The target was a Bacillaceae protein containing a bacterial bifunctional deaminase-reductase C-terminal domain: MGKVVLYIAQSLDGYISREDGSIDWLWDGQESGTDYGFETFFNQMDTVILGRKTYEQILELTSEFPYQYKDVYVVSRTKEGHDSYATFIQPEQILPLLNVLKADKNIWLVGGAQLIDHFVSMGLIDEYHLAIQPTLIGSGISLFKPHQKEQQLDLLKTEKFDDGMIVLTYQLK

The starting binder was a nanobody of 115 residues: QLQLVESGGGLVQAGGSMRLSCAASRNIEGLAMGWHRQAPGKQRELVAKIGKDRTSDADSVKGRFTISRDNTKNTVYLQMNSLKVEDTAVYYCAASVARGFFTYWGQGTQVTVSS

Residues are numbered sequentially along each chain, not by an antibody scheme. The site included two stretches of the target, Ile23 to Glu31 and Glu60 to Tyr67, together with nonpolar residues such as Ile8 and Phe38. All three nanobody binding loops (CDR1, CDR2 and CDR3) touched it, as did parts of the framework.

All structures and binding effects described here were computed, not measured. Each design was made by mutating the template, meaning the best nanobody so far.

## Design 1: position 97

Mutating valine 97 to aspartate made predicted affinity fall far below that of the starting template. The CDR3 valine had rested against target Thr62, whereas the variant had no reliable placement. Burying a carboxylate there may have cost too much lost hydration.

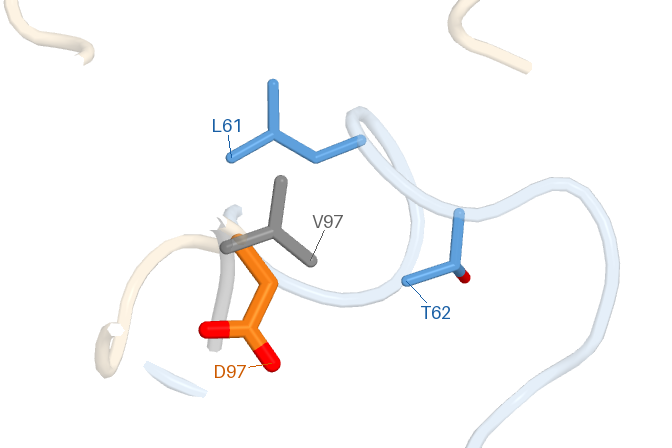
Valine 97 to aspartate, with the old side chain gray, the new one orange, and target Leu61 and Thr62 blue. Dashes in these pictures mark polar contacts in a single prediction; only those that persist from model to model count as bonds in the text.

## Design 2: position 101

The phenylalanine 101 to arginine variant was set against the template, and its predicted binding was far inferior. The CDR3 ring had nestled among target Tyr7, Ile8, Phe38 and Trp108. No convincing complex emerged, suggesting that charged arginine could not simply take its place in this hydrophobic cluster.

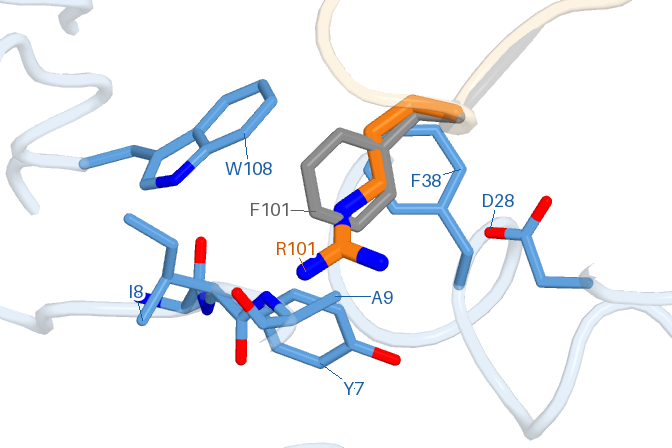
Phenylalanine 101 to arginine, with target Tyr7, Ile8, Phe38 and Trp108.

## Design 3: position 31

The leucine 31 to aspartate variant was expected to bind far more weakly than the template. In CDR1, the leucine had touched target Ile23 and Leu61, linking both stretches of the site. Aspartate is a poor partner for such aliphatic groups, which may explain why no dependable binding mode was found.

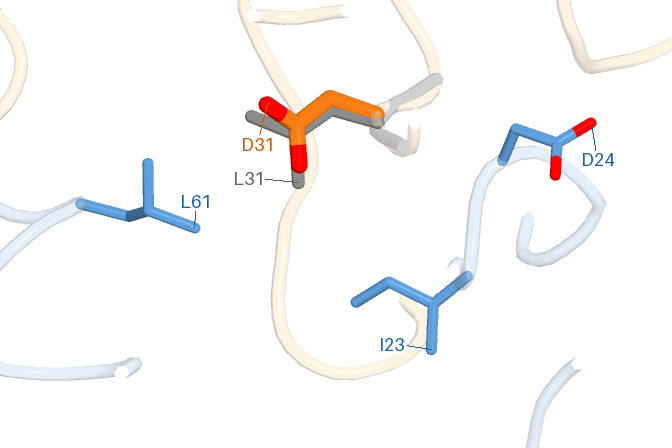
Leucine 31 to aspartate, overlaid on the template pose with target Ile23, Asp24 and Leu61.

## Design 4: positions 31, 49 and 103

With leucine 31 to arginine, lysine 49 to leucine and threonine 103 to tyrosine, computed affinity dropped steeply. Besides the leucine's packing, the mutations put at risk Lys49's contact with target Trp27, its salt bridge to target Glu31, and Thr103's hydrogen bond to target Asp28. The variant's placement was uncertain, and no single mutation could be blamed.

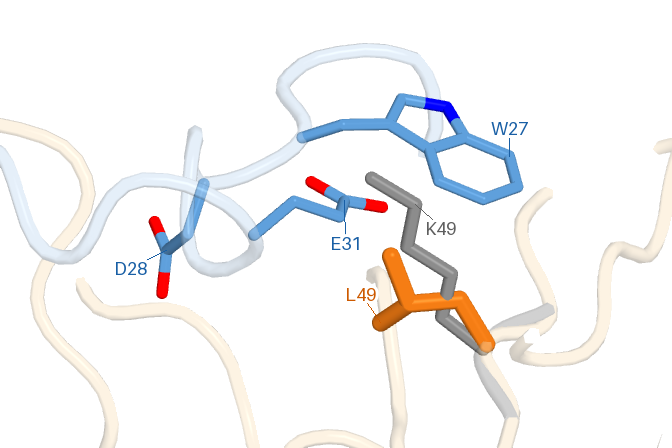
Lysine 49 to leucine, overlaid on the template pose with target Trp27, Asp28 and Glu31.

## Design 5: positions 26, 31 and 99

Arginine 26 to isoleucine, leucine 31 to valine and arginine 99 to valine together gave modelled binding inferior to the template's. Ile26 settled against target Leu61, but the shorter Val31 only grazed the target, as did Val99 and the arginine before it. Elsewhere, the nanobody lost its salt bridge to target Glu31, a hydrogen bond to target Asp28 and some packing against target Thr62. These losses apparently outweighed the gain.

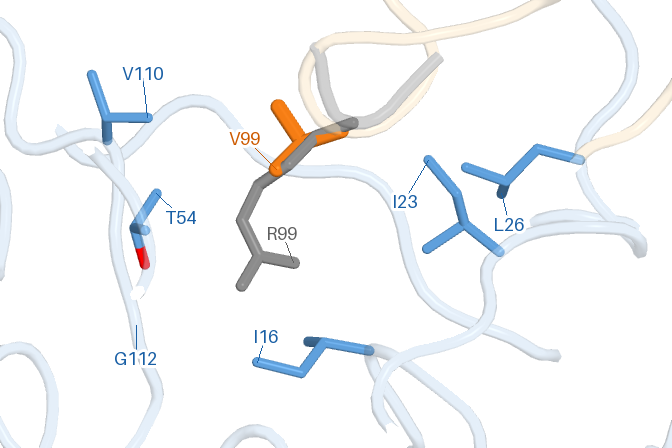
Arginine 99 to valine, with target Ile16, Ile23, Leu26 and Val110.

## Design 6: position 49

The lysine 49 to tryptophan variant was predicted to bind much more weakly than the template. The CDR2 lysine had lain against target Trp27 while pairing with target Glu31. A bulky, neutral indole probably fitted poorly where that flexible chain had been, although there was no trustworthy complex to inspect.

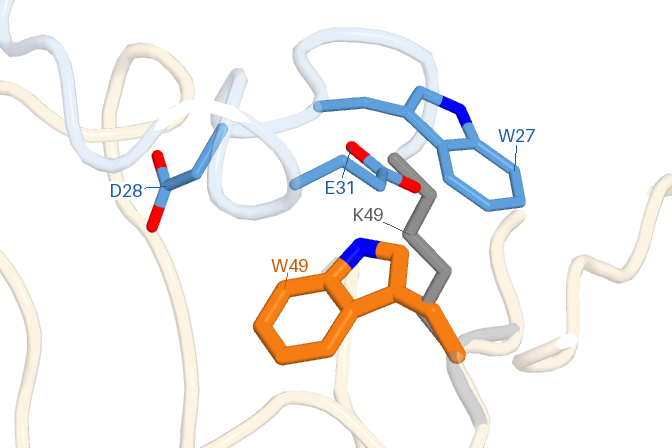
Lysine 49 to tryptophan, overlaid on the template pose with target Trp27, Asp28 and Glu31.

## Design 7: positions 29, 32 and 52

For glutamate 29 to serine, alanine 32 to proline and lysine 52 to arginine, predicted affinity stayed about level. Ser29 gave up a marginal contact, while Pro32 kept alanine's packing against target Asp24 and added target Ile23 and Leu26. Arg52 also held target Asp24 but approached the like charge of target Arg18. Elsewhere, a hydrogen bond to target Ser63 appeared and one to target Asp28 vanished. Gains and losses may have cancelled, and the template was retained.

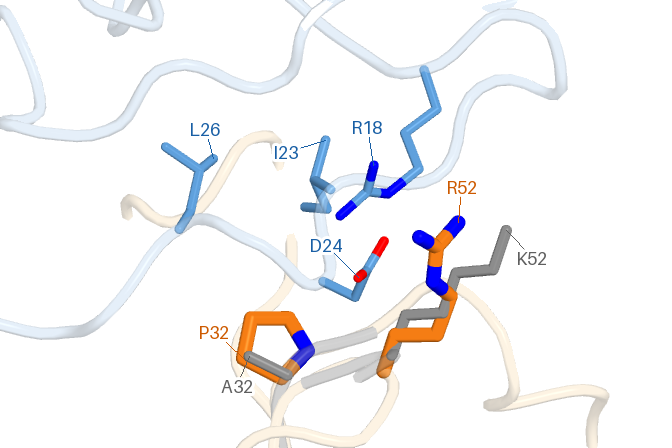
Alanine 32 to proline and lysine 52 to arginine, with target Arg18, Ile23, Asp24 and Leu26.

## Design 8: positions 30, 32 and 99

A variant combining glycine 30 to glutamine, alanine 32 to histidine and arginine 99 to leucine proved far inferior to the template in computed binding. Gly30 had hydrogen-bonded, backbone to backbone, with target Ile23 and Asp24, and Ala32 had touched the latter. Larger residues may have prevented this close approach, but the variant had no clear pose and the mutations were not separated.

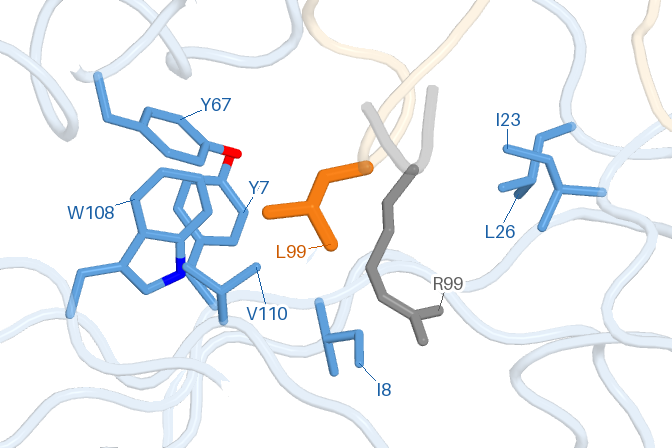
Arginine 99 to leucine, overlaid on the template pose with target Ile8, Ile23, Leu26 and Val110.

## Design 9: position 50

Changing isoleucine 50 to leucine was expected to weaken binding greatly. This CDR2 residue had made no steady contact with the target, so contacts did not explain why the variant could not be placed reliably. The altered branching might have disturbed the nanobody's own packing.

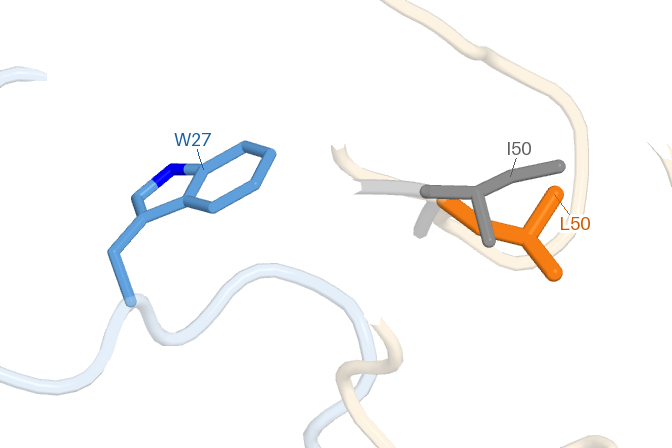
Isoleucine 50 to leucine, with target Trp27.

## Design 10: position 99

For the arginine 99 to glutamine variant, predicted affinity rose above the template's. The CDR3 arginine had only brushed a largely nonpolar target region including Ile16, Ile23, Leu26 and Val110. Glutamine hydrogen-bonded to the backbone of target Val110, although nanobody Ser96 lost its bond to target Asp28. A neutral amide plausibly satisfied the backbone without bringing charge into greasy surroundings. This design became the template.

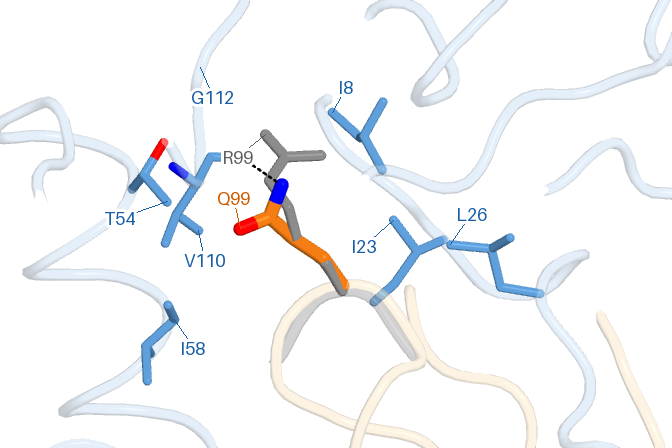
Arginine 99 to glutamine, with target Ile8, Ile23, Leu26 and Val110.

## Design 11: positions 26, 54 and 103

Set against the new template, a variant with arginine 26 to proline, arginine 54 to leucine and threonine 103 to serine showed inferior predicted binding. Ser103 preserved the hydrogen bond to target Asp28, but Pro26 lost the packing against target Glu60, and Leu54 lost light contacts with target Trp27 and Thr135. Although nanobody Lys52 now touched target Arg18, backbone hydrogen bonds with target Glu60 and Asp24 disappeared, suggesting a wider loosening.

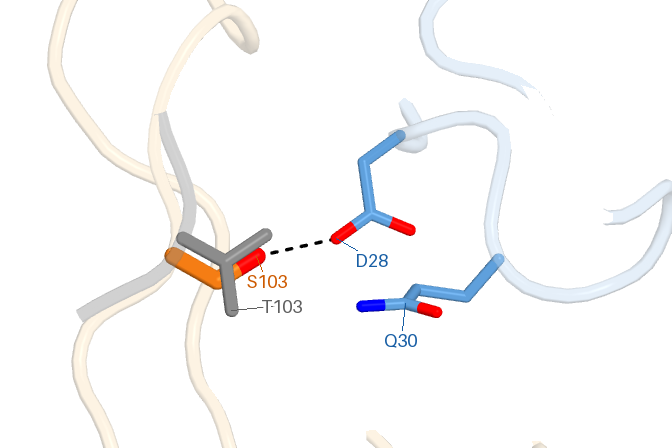
Threonine 103 to serine, with target Asp28 and Gln30.

## Design 12: position 53

The aspartate 53 to tyrosine variant was expected to bind more strongly than the template. The CDR2 aspartate had lacked a steady partner on the target, whereas tyrosine lay against target Arg18, and neighboring nanobody Lys52 gained a salt bridge to target Asp20. Aromatic rings pair well with guanidinium groups, which probably helped. Tyr53 joined Gln99 in the template.

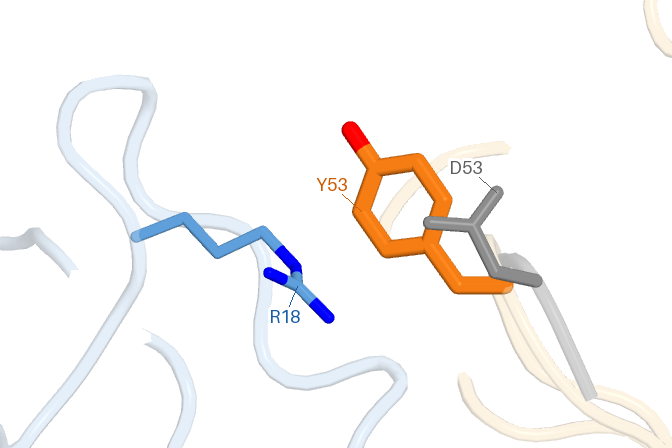
Aspartate 53 to tyrosine, with target Arg18.

## Design 13: position 52

With lysine 52 to arginine, computed affinity remained roughly level. Both residues formed a salt bridge to target Asp20, held target Asp24 and sat near the positive charge of target Arg18. Arginine added a hydrogen bond to target Ser22, apparently worth little, and the template was unchanged.

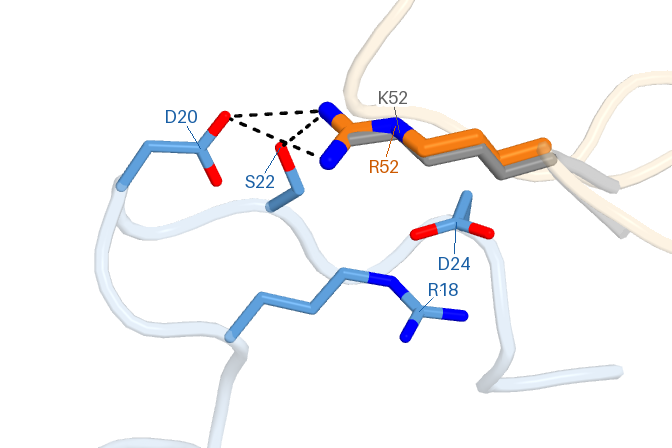
Lysine 52 to arginine, with target Arg18, Asp20, Ser22 and Asp24.

## Design 14: position 32

When alanine 32 to proline alone was compared with the template, its modelled binding was far inferior. Proline again reached beyond target Asp24 to Ile23 and Leu26, but nanobody Arg54 left target Trp27, and nanobody Ser96 lost a bond to the backbone of target Leu26. With packing also gained in CDR3, contacts did not readily explain so large a drop. Proline had been tolerated in design 7, so its effect seemed to depend on the surrounding sequence.

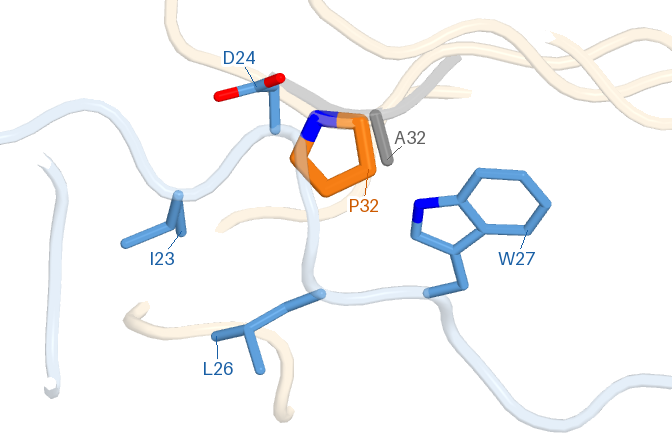
Alanine 32 to proline, with target Ile23, Asp24, Leu26 and Trp27.

## Design 15: positions 32, 51 and 54

Alanine 32 to isoleucine, glycine 51 to tyrosine and arginine 54 to glutamine were together predicted to weaken binding severely. All three original residues had lain near target Asp24 or Trp27, Gly51 only just in contact. The variant yielded no credible complex. Crowding where the two small residues had been was one possible cause.

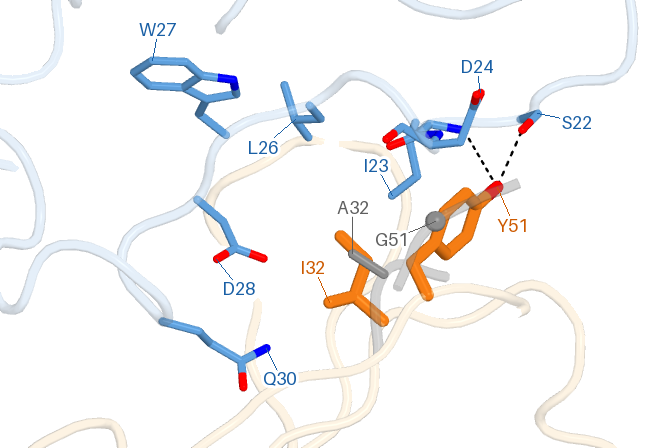
Alanine 32 to isoleucine and glycine 51 to tyrosine, with target Ile23, Asp24, Leu26 and Trp27.

## Design 16: positions 31, 52 and 101

For leucine 31 to phenylalanine, lysine 52 to arginine and phenylalanine 101 to arginine, predicted affinity rose, and the nanobody shifted on the target. Position 31 exchanged target Ile23 for Leu61, and Arg52 again reached target Ser22. Arg101 kept only Phe38 of the target's hydrophobic cluster, lying instead against target Asp28 and Asp35 and bonding to the former's backbone. Nanobody Ala32 and Gly34 gained backbone hydrogen bonds to target Gln30, while nanobody Leu2 lost contacts with target Leu61 and Thr62.

Arg101 alone had fared very badly in design 2. Here the shift may have given it suitable acidic neighbors, but no mutation could be credited individually. All three entered the template.

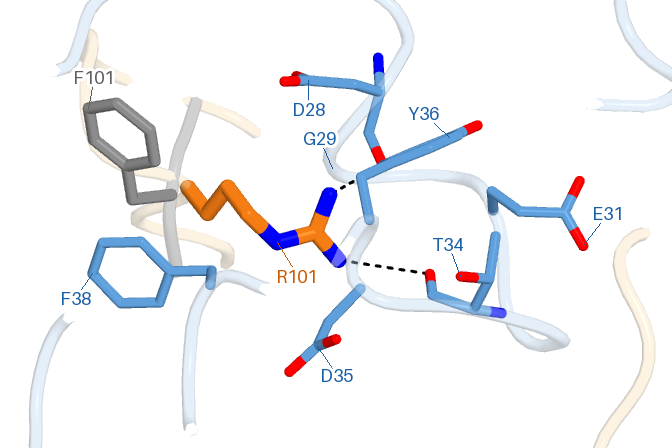
Phenylalanine 101 to arginine, with target Asp28, Asp35 and Phe38.

## Design 17: position 49

The lysine 49 to phenylalanine variant was set against this template, and its computed binding was far inferior. The lysine had by now lost its salt bridge but still leaned on target Trp27, and replacing it left no well-defined pose. As with tryptophan, a rigid ring seemed a poor substitute for a slender chain.

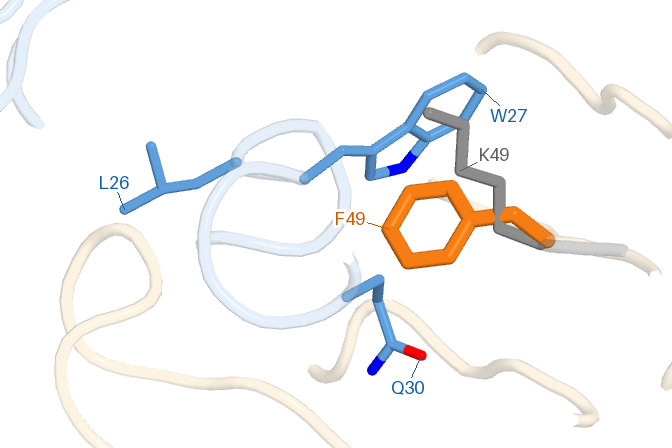
Lysine 49 to phenylalanine, overlaid on the template pose with target Leu26, Trp27 and Gln30.

## The resulting nanobody

Design 16 was the best overall, with a confidently modelled interface and predicted binding far better than at the start. It carried the new residues Phe31, Arg52, Tyr53, Gln99 and Arg101: QLQLVESGGGLVQAGGSMRLSCAASRNIEGFAMGWHRQAPGKQRELVAKIGRYRTSDADSVKGRFTISRDNTKNTVYLQMNSLKVEDTAVYYCAASVAQGRFTYWGQGTQVTVSS

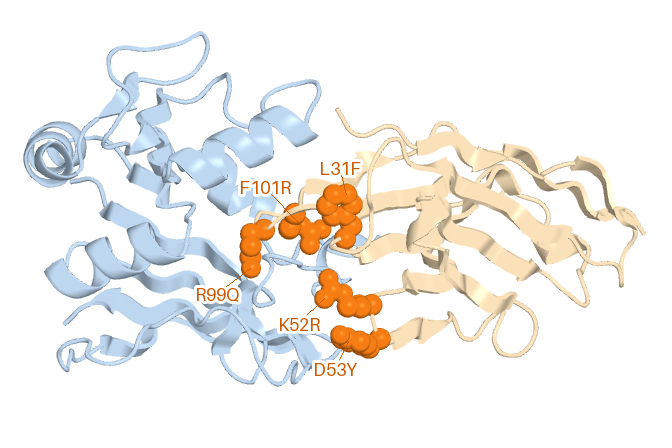
The whole complex, with the target pale blue, the nanobody pale orange and the mutated side chains as orange spheres.

In CDR1, the predictions favored a large hydrophobic residue at 31 against target Leu61, flanked by small residues at 30 and 32 whose backbones bonded to target Ile23, Asp24 and Gln30. In CDR2, they favored Lys49 and Arg54 against target Trp27, either lysine or arginine at 52 for target Asp20, and an aromatic ring at 53 for target Arg18. In CDR3, they favored nonpolar Val97 near target Leu61 and a neutral amide at 99, which finally bonded to the backbones of target Ala9 and Ile16. Position 101 suited phenylalanine in the hydrophobic cluster, or arginine beside the target's aspartates, the latter only with accompanying mutations and a shifted pose.

The predictions argued against aspartate at nanobody positions 31 and 97, aromatic rings at 49, proline alone at 32, and even leucine at 50. Bulk at 30, 32 or 51 also looked unfavorable, although that evidence came only from combined mutations.